The target was a DUF1828 domain-containing protein from Veillonella.

Target sequence (residues unprefixed): MNDIKIELIEKFDRWYEFSIYMRAGDFSGKTNFGIMFSDYEKLICDIEKMYMELEGEFLINYEDSDDYVKARFKKYGHLEISAQLGGSWNENFVRLLMHTDQTMLGIILQQLKQLSR

Starting antibody Fv (heavy chain H:, light chain L:, each numbered sequentially): VH: EVQLQESGPSLVKPSQTLSLTCSVTGDSVSKRFWSWIRKFPGNKLEYMGYIQHRGGTYYHPSLKSRISITRDTSKNQHYLQLSSVTTEDTATYYCANTDRGYWGEGTLVTVSA VL: DIVLTQSPATLSVTPGDSVSLSCRASQSIYDKLHWYQQKSHESPRLLIKYATERMSGIPSRFSGSGSGTDFTLSINSVETEDFGMYFCQQVFEDPSTFGGGTKLEIK

Predicted structure:
């Protein structure tokens, strides 16, 4: 089954540090990300627009890391989410691919909004 | 109780490199973001840059070509280097962690021939 | 860069007066604003973080309000130890920036 969990680790001056857990079928991974407050607000606005229009994309990555989460709408409202979680070539990591829809985007949006509370 | 203390020269000649040390007690340099901030004559504050808990750095764009912020976790210290100084760099320099309100006492550095 | 404009530049008051200090941002910074007090020959003292959160040990006569672009630091019944400079700082994006300050002085 597919699942995603986004949780705050710590709020620094100008930054949220948070974790993302993802599962696609029998494969799962979890890693940490950081986002500056201004980029966070832009990300929220971008995802709200994607949810309304069923088009567009977003990318969450972290400086000095190969880890990422990318979500992109395809034709007919299909959402493709791809991710690398855990690290680079000399560490354990997983690459995941999900085919889903705006329901998962809504879950992601709500969990991201919790970082600021 | 967390304490920050700046140390370094109070007088630097134009074109030289200004080097300052921030000694931290009561907290770990590797756990926080640590900033350098300076106050010019006339009470203008400038955020110069910071070093992250994981070692990444950010520098103000106007200073990027001549600033370096580094740390030594074994000594629990972090450092500012500012190269090619001019009299316009005369200021009181603070090390700080602004999200927790930790500030050093500040050190006046005068750049003069 | 986000510009913070503090007003007035100087407030002259008598102990016991209540005052409000203004900080205005050139764009929305949500609640990402800190307030500092700096007395002569001292380092800045964080009073309020994130617009409204009074730091531990700060007297209750200090309070912060506002969000977006307009922020206010209020001091109810100014005491003699309150005289000095007050700065706001935006912590929304890099580079972080400070306002020009408000000097609170005895009338």
């Amino acid at each position: 089954m597919n699942d995603i969990k986004i949780e705050l680790i710590e709020k620094f001056d100008r930054w949220y540090e948070f974790s993302i857990y993802m599962r696609a079928g029998d494969f799962s991974g979890k890693t940490n990300f950081g986002i500056m407050f201004s980029d966070y607000e832009k990300l929220i606005c971008d995802i709200e627009k994607m949810y309304m229009e069923l088009e567009g994309e977003f990318l969450i990555n972290y400086e000095d890391s190969d880890d990422y989460v990318k979500a992109r709408f395809k034709k007919y409202g299909h959402l493709e989410i791809s991710a690398q979680l855990g690290g680079s070539w000399n560490e354990n990591f997983v690459r995941l691919l999900m085919h889903t829809d705006q329901t998962m985007l809504g879950i992601i949006l709500q969990q991201l909004k919790q970082l600021s509370r | 109780e967390v304490q920050l203390q700046e140390s370094g020269p109070s007088l630097v000649k134009p074109s030289q490199t200004l080097s300052l040390t921030c000694s931290v007690t009561g907290d770990s340099v590797s756990k926080r973001f640590w900033s350098w901030i300076r106050k010019f004559p006339g009470n203008k504050l400038e955020y110069m840059g910071y070093i992250q808990h994981r070692g990444g750095t950010y520098y103000h764009p106007s200073l990027k070509s001549r600033i370096s912020i580094t740390r030594d976790t074994s000594k629990n210290q972090h450092y500012l280097q500012l190269s090619s100084v001019t009299t316009e760099d005369t200021a009181t320099y603070y090390c700080a962690n602004t999200d927790r309100g930790y500030w050093g006492e500040g050190t006046l550095v005068t750049v003069s021939a | 860069d986000i510009v913070l404009t503090q007003s007035p530049a100087t407030l002259s008051v008598t102990p016991g007066d209540s005052v409000s200090l203004s900080c205005r941002a050139s764009q929305s910074i949500y609640d990402k604003l800190h307030w500092y007090q700096q007395k002569s020959h001292e380092s800045p003292r964080l009073l309020i973080k994130y617009a409204t959160e009074r730091m531990s040990g700060i007297p209750s006569r200090f309070s912060g309000s506002g969000s977006g672009t307009d922020f206010t630091l209020s001091i109810n019944s100014v005491e003699t130890e309150d005289f000095g400079m007050y700065f706001c700082q935006q912590v929304f994006e890099d580079p972080s920036t400070f306002g020009g300050g408000t000097k609170l002085e005895i009338k």

All structures and binding effects described here were computed rather than measured.

The first variant changed K to R at position L:32, where the lysine rested against target F37. In brief, predicted binding was far worse than for the starting design, which remained the current lead. No reliable binding pose emerged, so contacts could not explain the drop, though the broader guanidinium group may have fitted poorly.

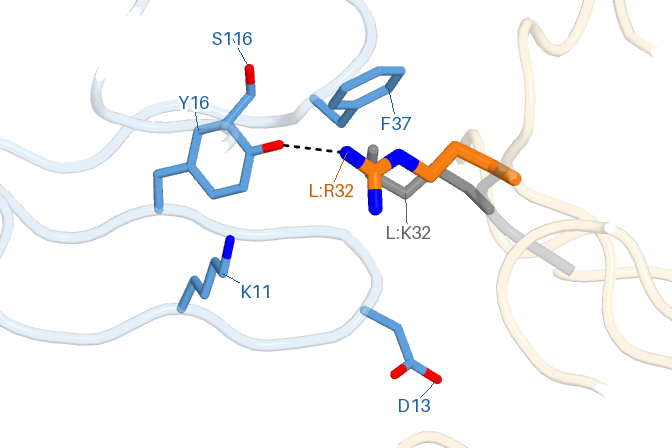
K to R at position L:32, with the old side chain gray, the new one orange, and target residues including D13, Y16 and F37 blue. In every panel, a dashed line is a polar contact in that particular model; the description keeps to bonds found in a majority of the models.

Next came G to W at position H:56, a CDR-H2 glycine with no consistent target contact. Modelled engagement was comparable to that of the current lead, and the edit was not kept. The tryptophan lay against Y62, E63 and D64. Elsewhere, D13 gained contacts with L:H34 and H:D99 but sat close to the latter's negative charge, which may have offset the added packing.

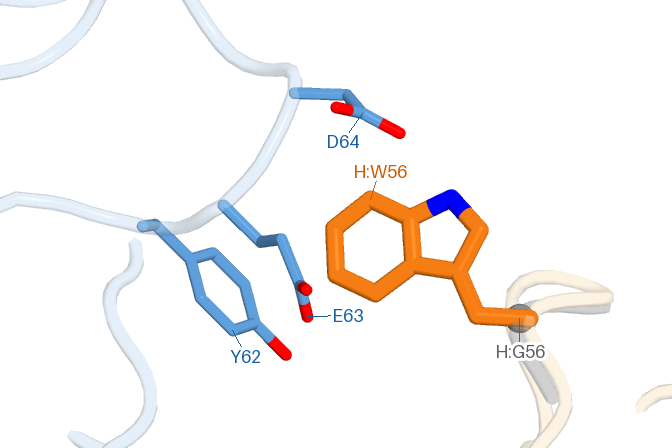
G to W at position H:56, with target Y62, E63 and D64.

H to E at position H:53 replaced a histidine that touched F12 and hydrogen-bonded to E17. For this binder, predicted association was strongly disfavored relative to the current lead. The glutamate found no lasting partner, and H:Y50 lost its hydrogen bond to W15. Placing a carboxylate near E17 probably turned an attraction into a repulsion.

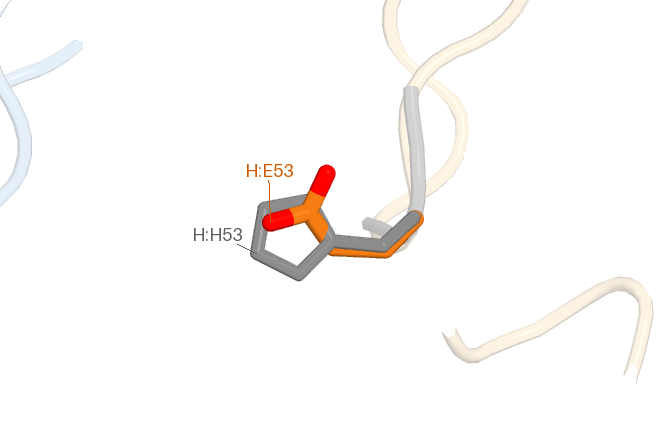
H to E at position H:53, with the old binder laid onto the new pose.

D to H at position L:94 replaced an aspartate that formed a salt bridge with R14 and touched M36. Put simply, the prediction was much worse. Histidine still reached both residues, but the salt bridge was gone, suggesting that this site needed a negative charge to pair with the arginine.

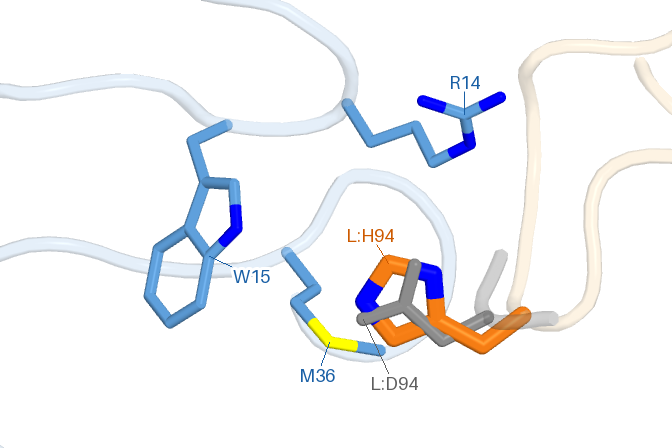
D to H at position L:94, with target R14, W15 and M36.

Q to L at position H:52 altered a glutamine that only grazed W15. Computed engagement improved, and this variant became the current lead. Leucine settled against W15, probably a better match for the indole ring than a polar amide. L:K32 gained a hydrogen bond to Y16, as did L:Y50 to the D13 backbone. In exchange, the H:R32 salt bridge with E10 disappeared, along with the hydrogen bonds from H:Y50 to W15 and H:H53 to E17.

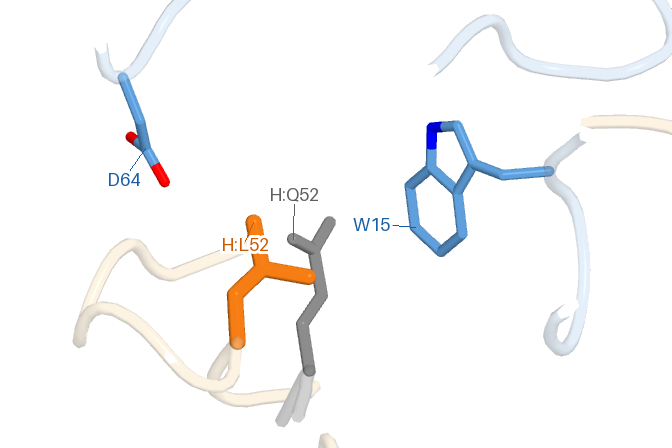
Q to L at position H:52, with target W15 and D64.

The next variant paired T to Y at position H:98 with F to L at position L:92. The threonine lightly touched D13, while the phenylalanine lay against F37, S38 and E41 and shared a backbone hydrogen bond with S38. Association was predicted to be far less favorable than for the current lead. Tyrosine hydrogen-bonded to D13 and R14, and leucine kept the F37 and S38 contacts but lost E41. Either crowding by the tyrosine or loss of the phenyl ring could have been responsible.

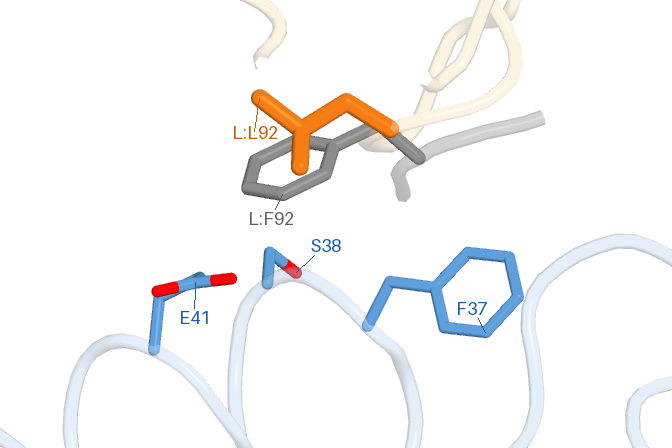
F to L at position L:92, with target F37, S38 and E41.

F to H at position L:92 was then combined with E to H at position L:93. The phenylalanine covered F37, S38 and E41, and the glutamate skimmed R14, M36 and S38. In short, expected binding was far worse. The variant had no dependable pose, leaving no contacts to interpret and no way to divide the loss between the edits.

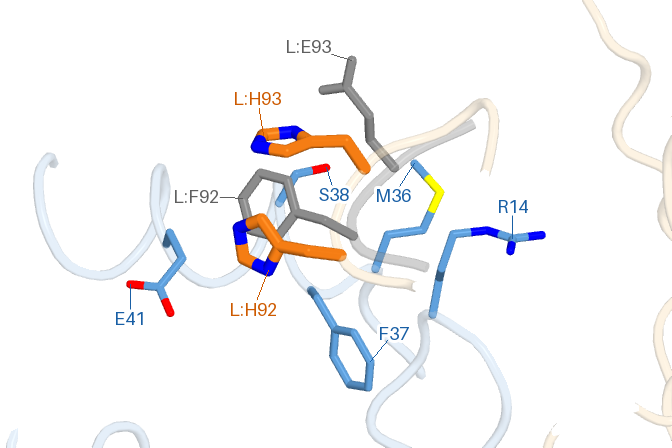
F to H at position L:92 and E to H at position L:93, with target R14, M36, F37, S38 and E41.

F to Y at position L:92 added a hydroxyl to that same ring beside F37, S38 and E41. Predicted engagement was reduced relative to the current lead. Tyrosine retained the packing but lost the backbone hydrogen bond with S38. Accommodating the hydroxyl may have nudged the loop out of alignment.

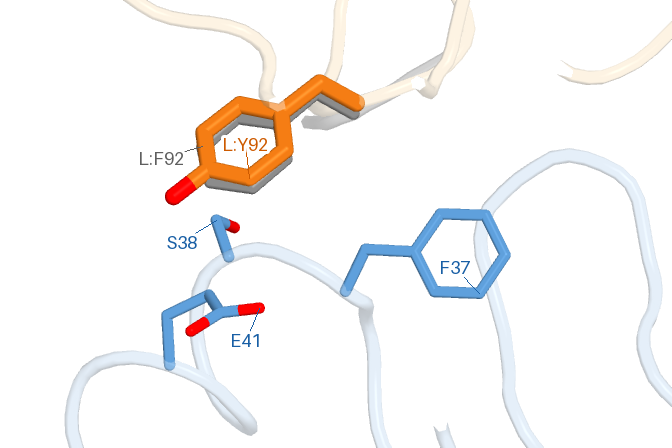
F to Y at position L:92, with target F37, S38 and E41.

R to H at position H:32 replaced a CDR-H1 arginine that by now leaned on F12. For this binder, modelled association was favored, and it became the current lead, carrying H:L52 with it. Histidine made no persistent target contact, and L:S96 stopped packing against R14. The contacts did not explain the gain, though shedding a long, charged side chain that no longer had a salt bridge may have helped.

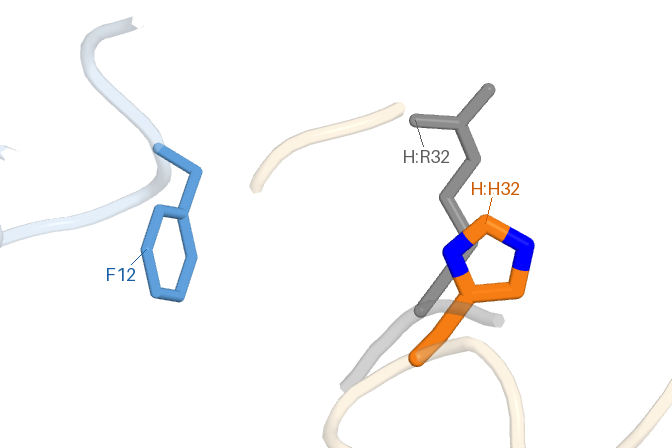
R to H at position H:32, with target F12.

E to Y at position L:93 changed the glutamate on the fringe of R14, M36 and S38. The computed verdict was much worse, and the binder could not be placed with confidence. The cause was unclear, but a bulky ring or the loss of negative charge might have disturbed the loop that presented L:F92 and L:D94.

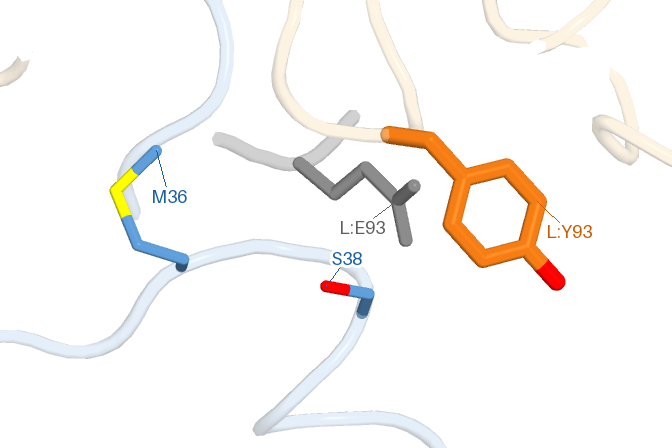
E to Y at position L:93, with target M36 and S38.

Another variant combined F to Q at position L:92 with D to T at position L:94, replacing the ring on F37, S38 and E41 and the acid paired with R14. Predicted engagement fell far below that of the current lead. Both new residues made only glancing contact, and H:T98 lost a hydrogen bond to D13. CDR-L3 had probably lost its hold, although the share due to each edit was unknown.

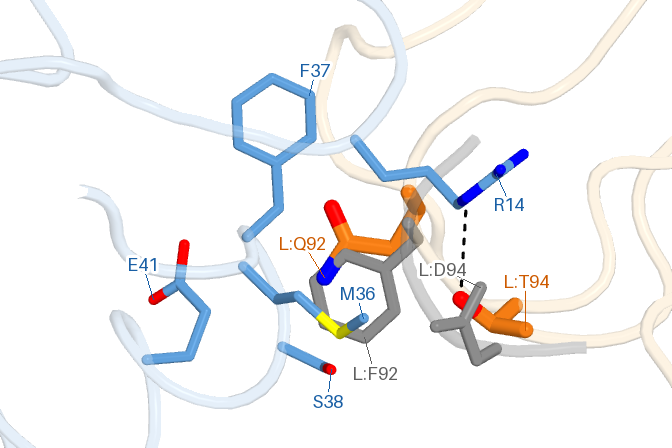
F to Q at position L:92 and D to T at position L:94, with target R14, M36, F37, S38 and E41.

G to W at position H:56 returned alongside E to D at position L:53. The glycine backbone now hydrogen-bonded to D64, and the glutamate formed a salt bridge with K11. Predicted association was favored, and both edits entered the current lead. Tryptophan kept the backbone bond and packed against E63 and D64, while H:L52 and the H:R54 backbone also engaged D64. The shorter aspartate lost contact with K11. A closer fit to the D64 loop was a plausible cause, but tryptophan alone had been neutral in the starting design, so neither edit could take the credit.

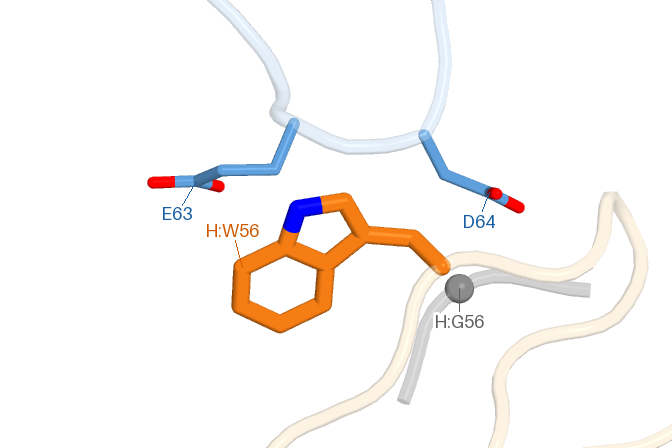
G to W at position H:56, with target E63 and D64.

L to P at position H:52 was tried with Y to E at position L:50. The leucine touched W15, Y62 and D64, and the tyrosine lay against K11 and F37 while hydrogen-bonding to the D13 backbone. Summed up, modelled binding was far worse. Proline made no stable contact, H:R54 lost packing and its backbone bond with D64, and the glutamate offered only a salt bridge to K11. That charge pair apparently could not repay the packing lost across both chains.

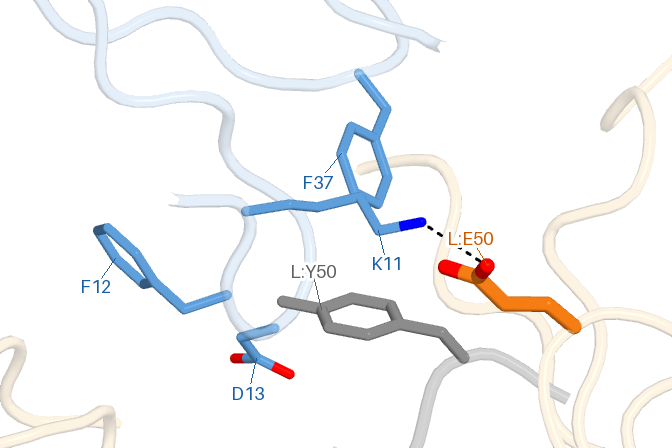
Y to E at position L:50, with target K11, F12, D13 and F37.

L to S at position H:52 changed only the leucine against W15, Y62 and D64. Expected engagement was lower than for the current lead. Serine held no regular contact, and H:R54 again loosened from D64, although hydrogen bonds from H:Y50 to W15 and H:H53 to E17 returned. As with glutamine and proline, the likely shortfall was a lack of nonpolar surface reaching W15.

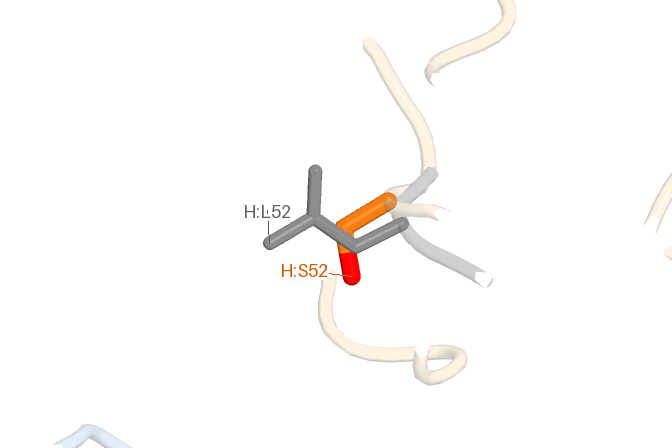
L to S at position H:52, with the old binder laid onto the new pose.

Y to M at position H:50 was paired with K to V at position L:32. The tyrosine sat against W15, and the lysine touched F37 and hydrogen-bonded to Y16. Computed association was heavily disfavored relative to the current lead. With no trustworthy pose, the reason remained uncertain, but methionine lacked an aromatic face and valine lacked lysine's reach and amino group.

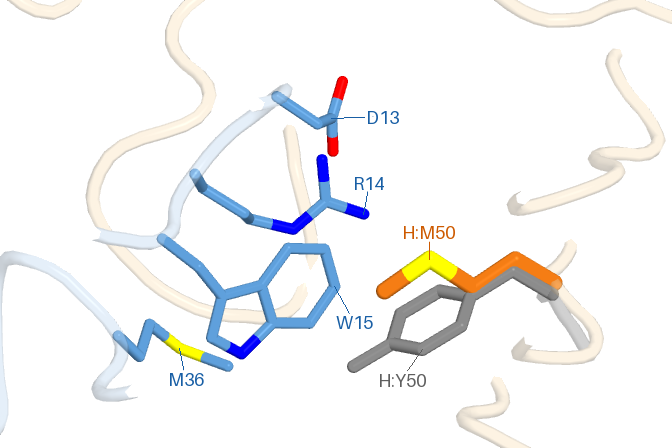
Y to M at position H:50, with the variant laid onto the earlier design's pose beside target D13, R14, W15 and M36.

The best design overall carried R to H at position H:32, Q to L at position H:52, G to W at position H:56 and E to D at position L:53. It was predicted to bind far better than the starting design, with a confidently modelled interface.

Final sequence: VH: EVQLQESGPSLVKPSQTLSLTCSVTGDSVSKHFWSWIRKFPGNKLEYMGYILHRGWTYYHPSLKSRISITRDTSKNQHYLQLSSVTTEDTATYYCANTDRGYWGEGTLVTVSA VL: DIVLTQSPATLSVTPGDSVSLSCRASQSIYDKLHWYQQKSHESPRLLIKYATDRMSGIPSRFSGSGSGTDFTLSINSVETEDFGMYFCQQVFEDPSTFGGGTKLEIK

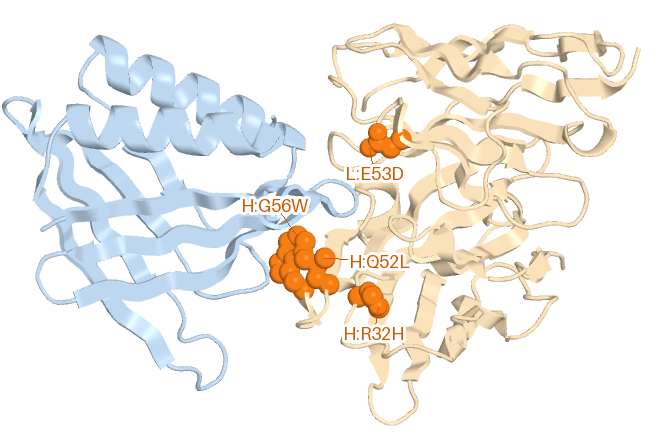
The whole final complex, with the target pale blue, the binder pale orange and side chains that differ from the start as orange spheres.

The predictions favored a binder that surrounded the target's K11 to Y16 stretch and reached both the F37 helix and the D64 loop. Around W15, they favored leucine at H:52, alongside the aromatic H:F33 and H:Y50. R14 was best served by an acid at L:94, supported by H:Y47, while H:T98, H:D99 and L:Y50 hydrogen-bonded to D13. On the helix side, the preferred residues were phenylalanine at L:92, with its backbone bond to S38, and lysine at L:32. H:R54 and H:W56 covered the D64 loop, though the tryptophan was part of a gain only together with L:D53. Histidine was preferred to arginine at H:32 despite making no lasting contact.

The predictions disfavored an acid at H:53, a small or polar residue at H:52, loss of the charge at L:94, and tyrosine at the lightly engaged L:93. Even conservative edits, such as arginine at L:32 or tyrosine at L:92, reduced predicted binding.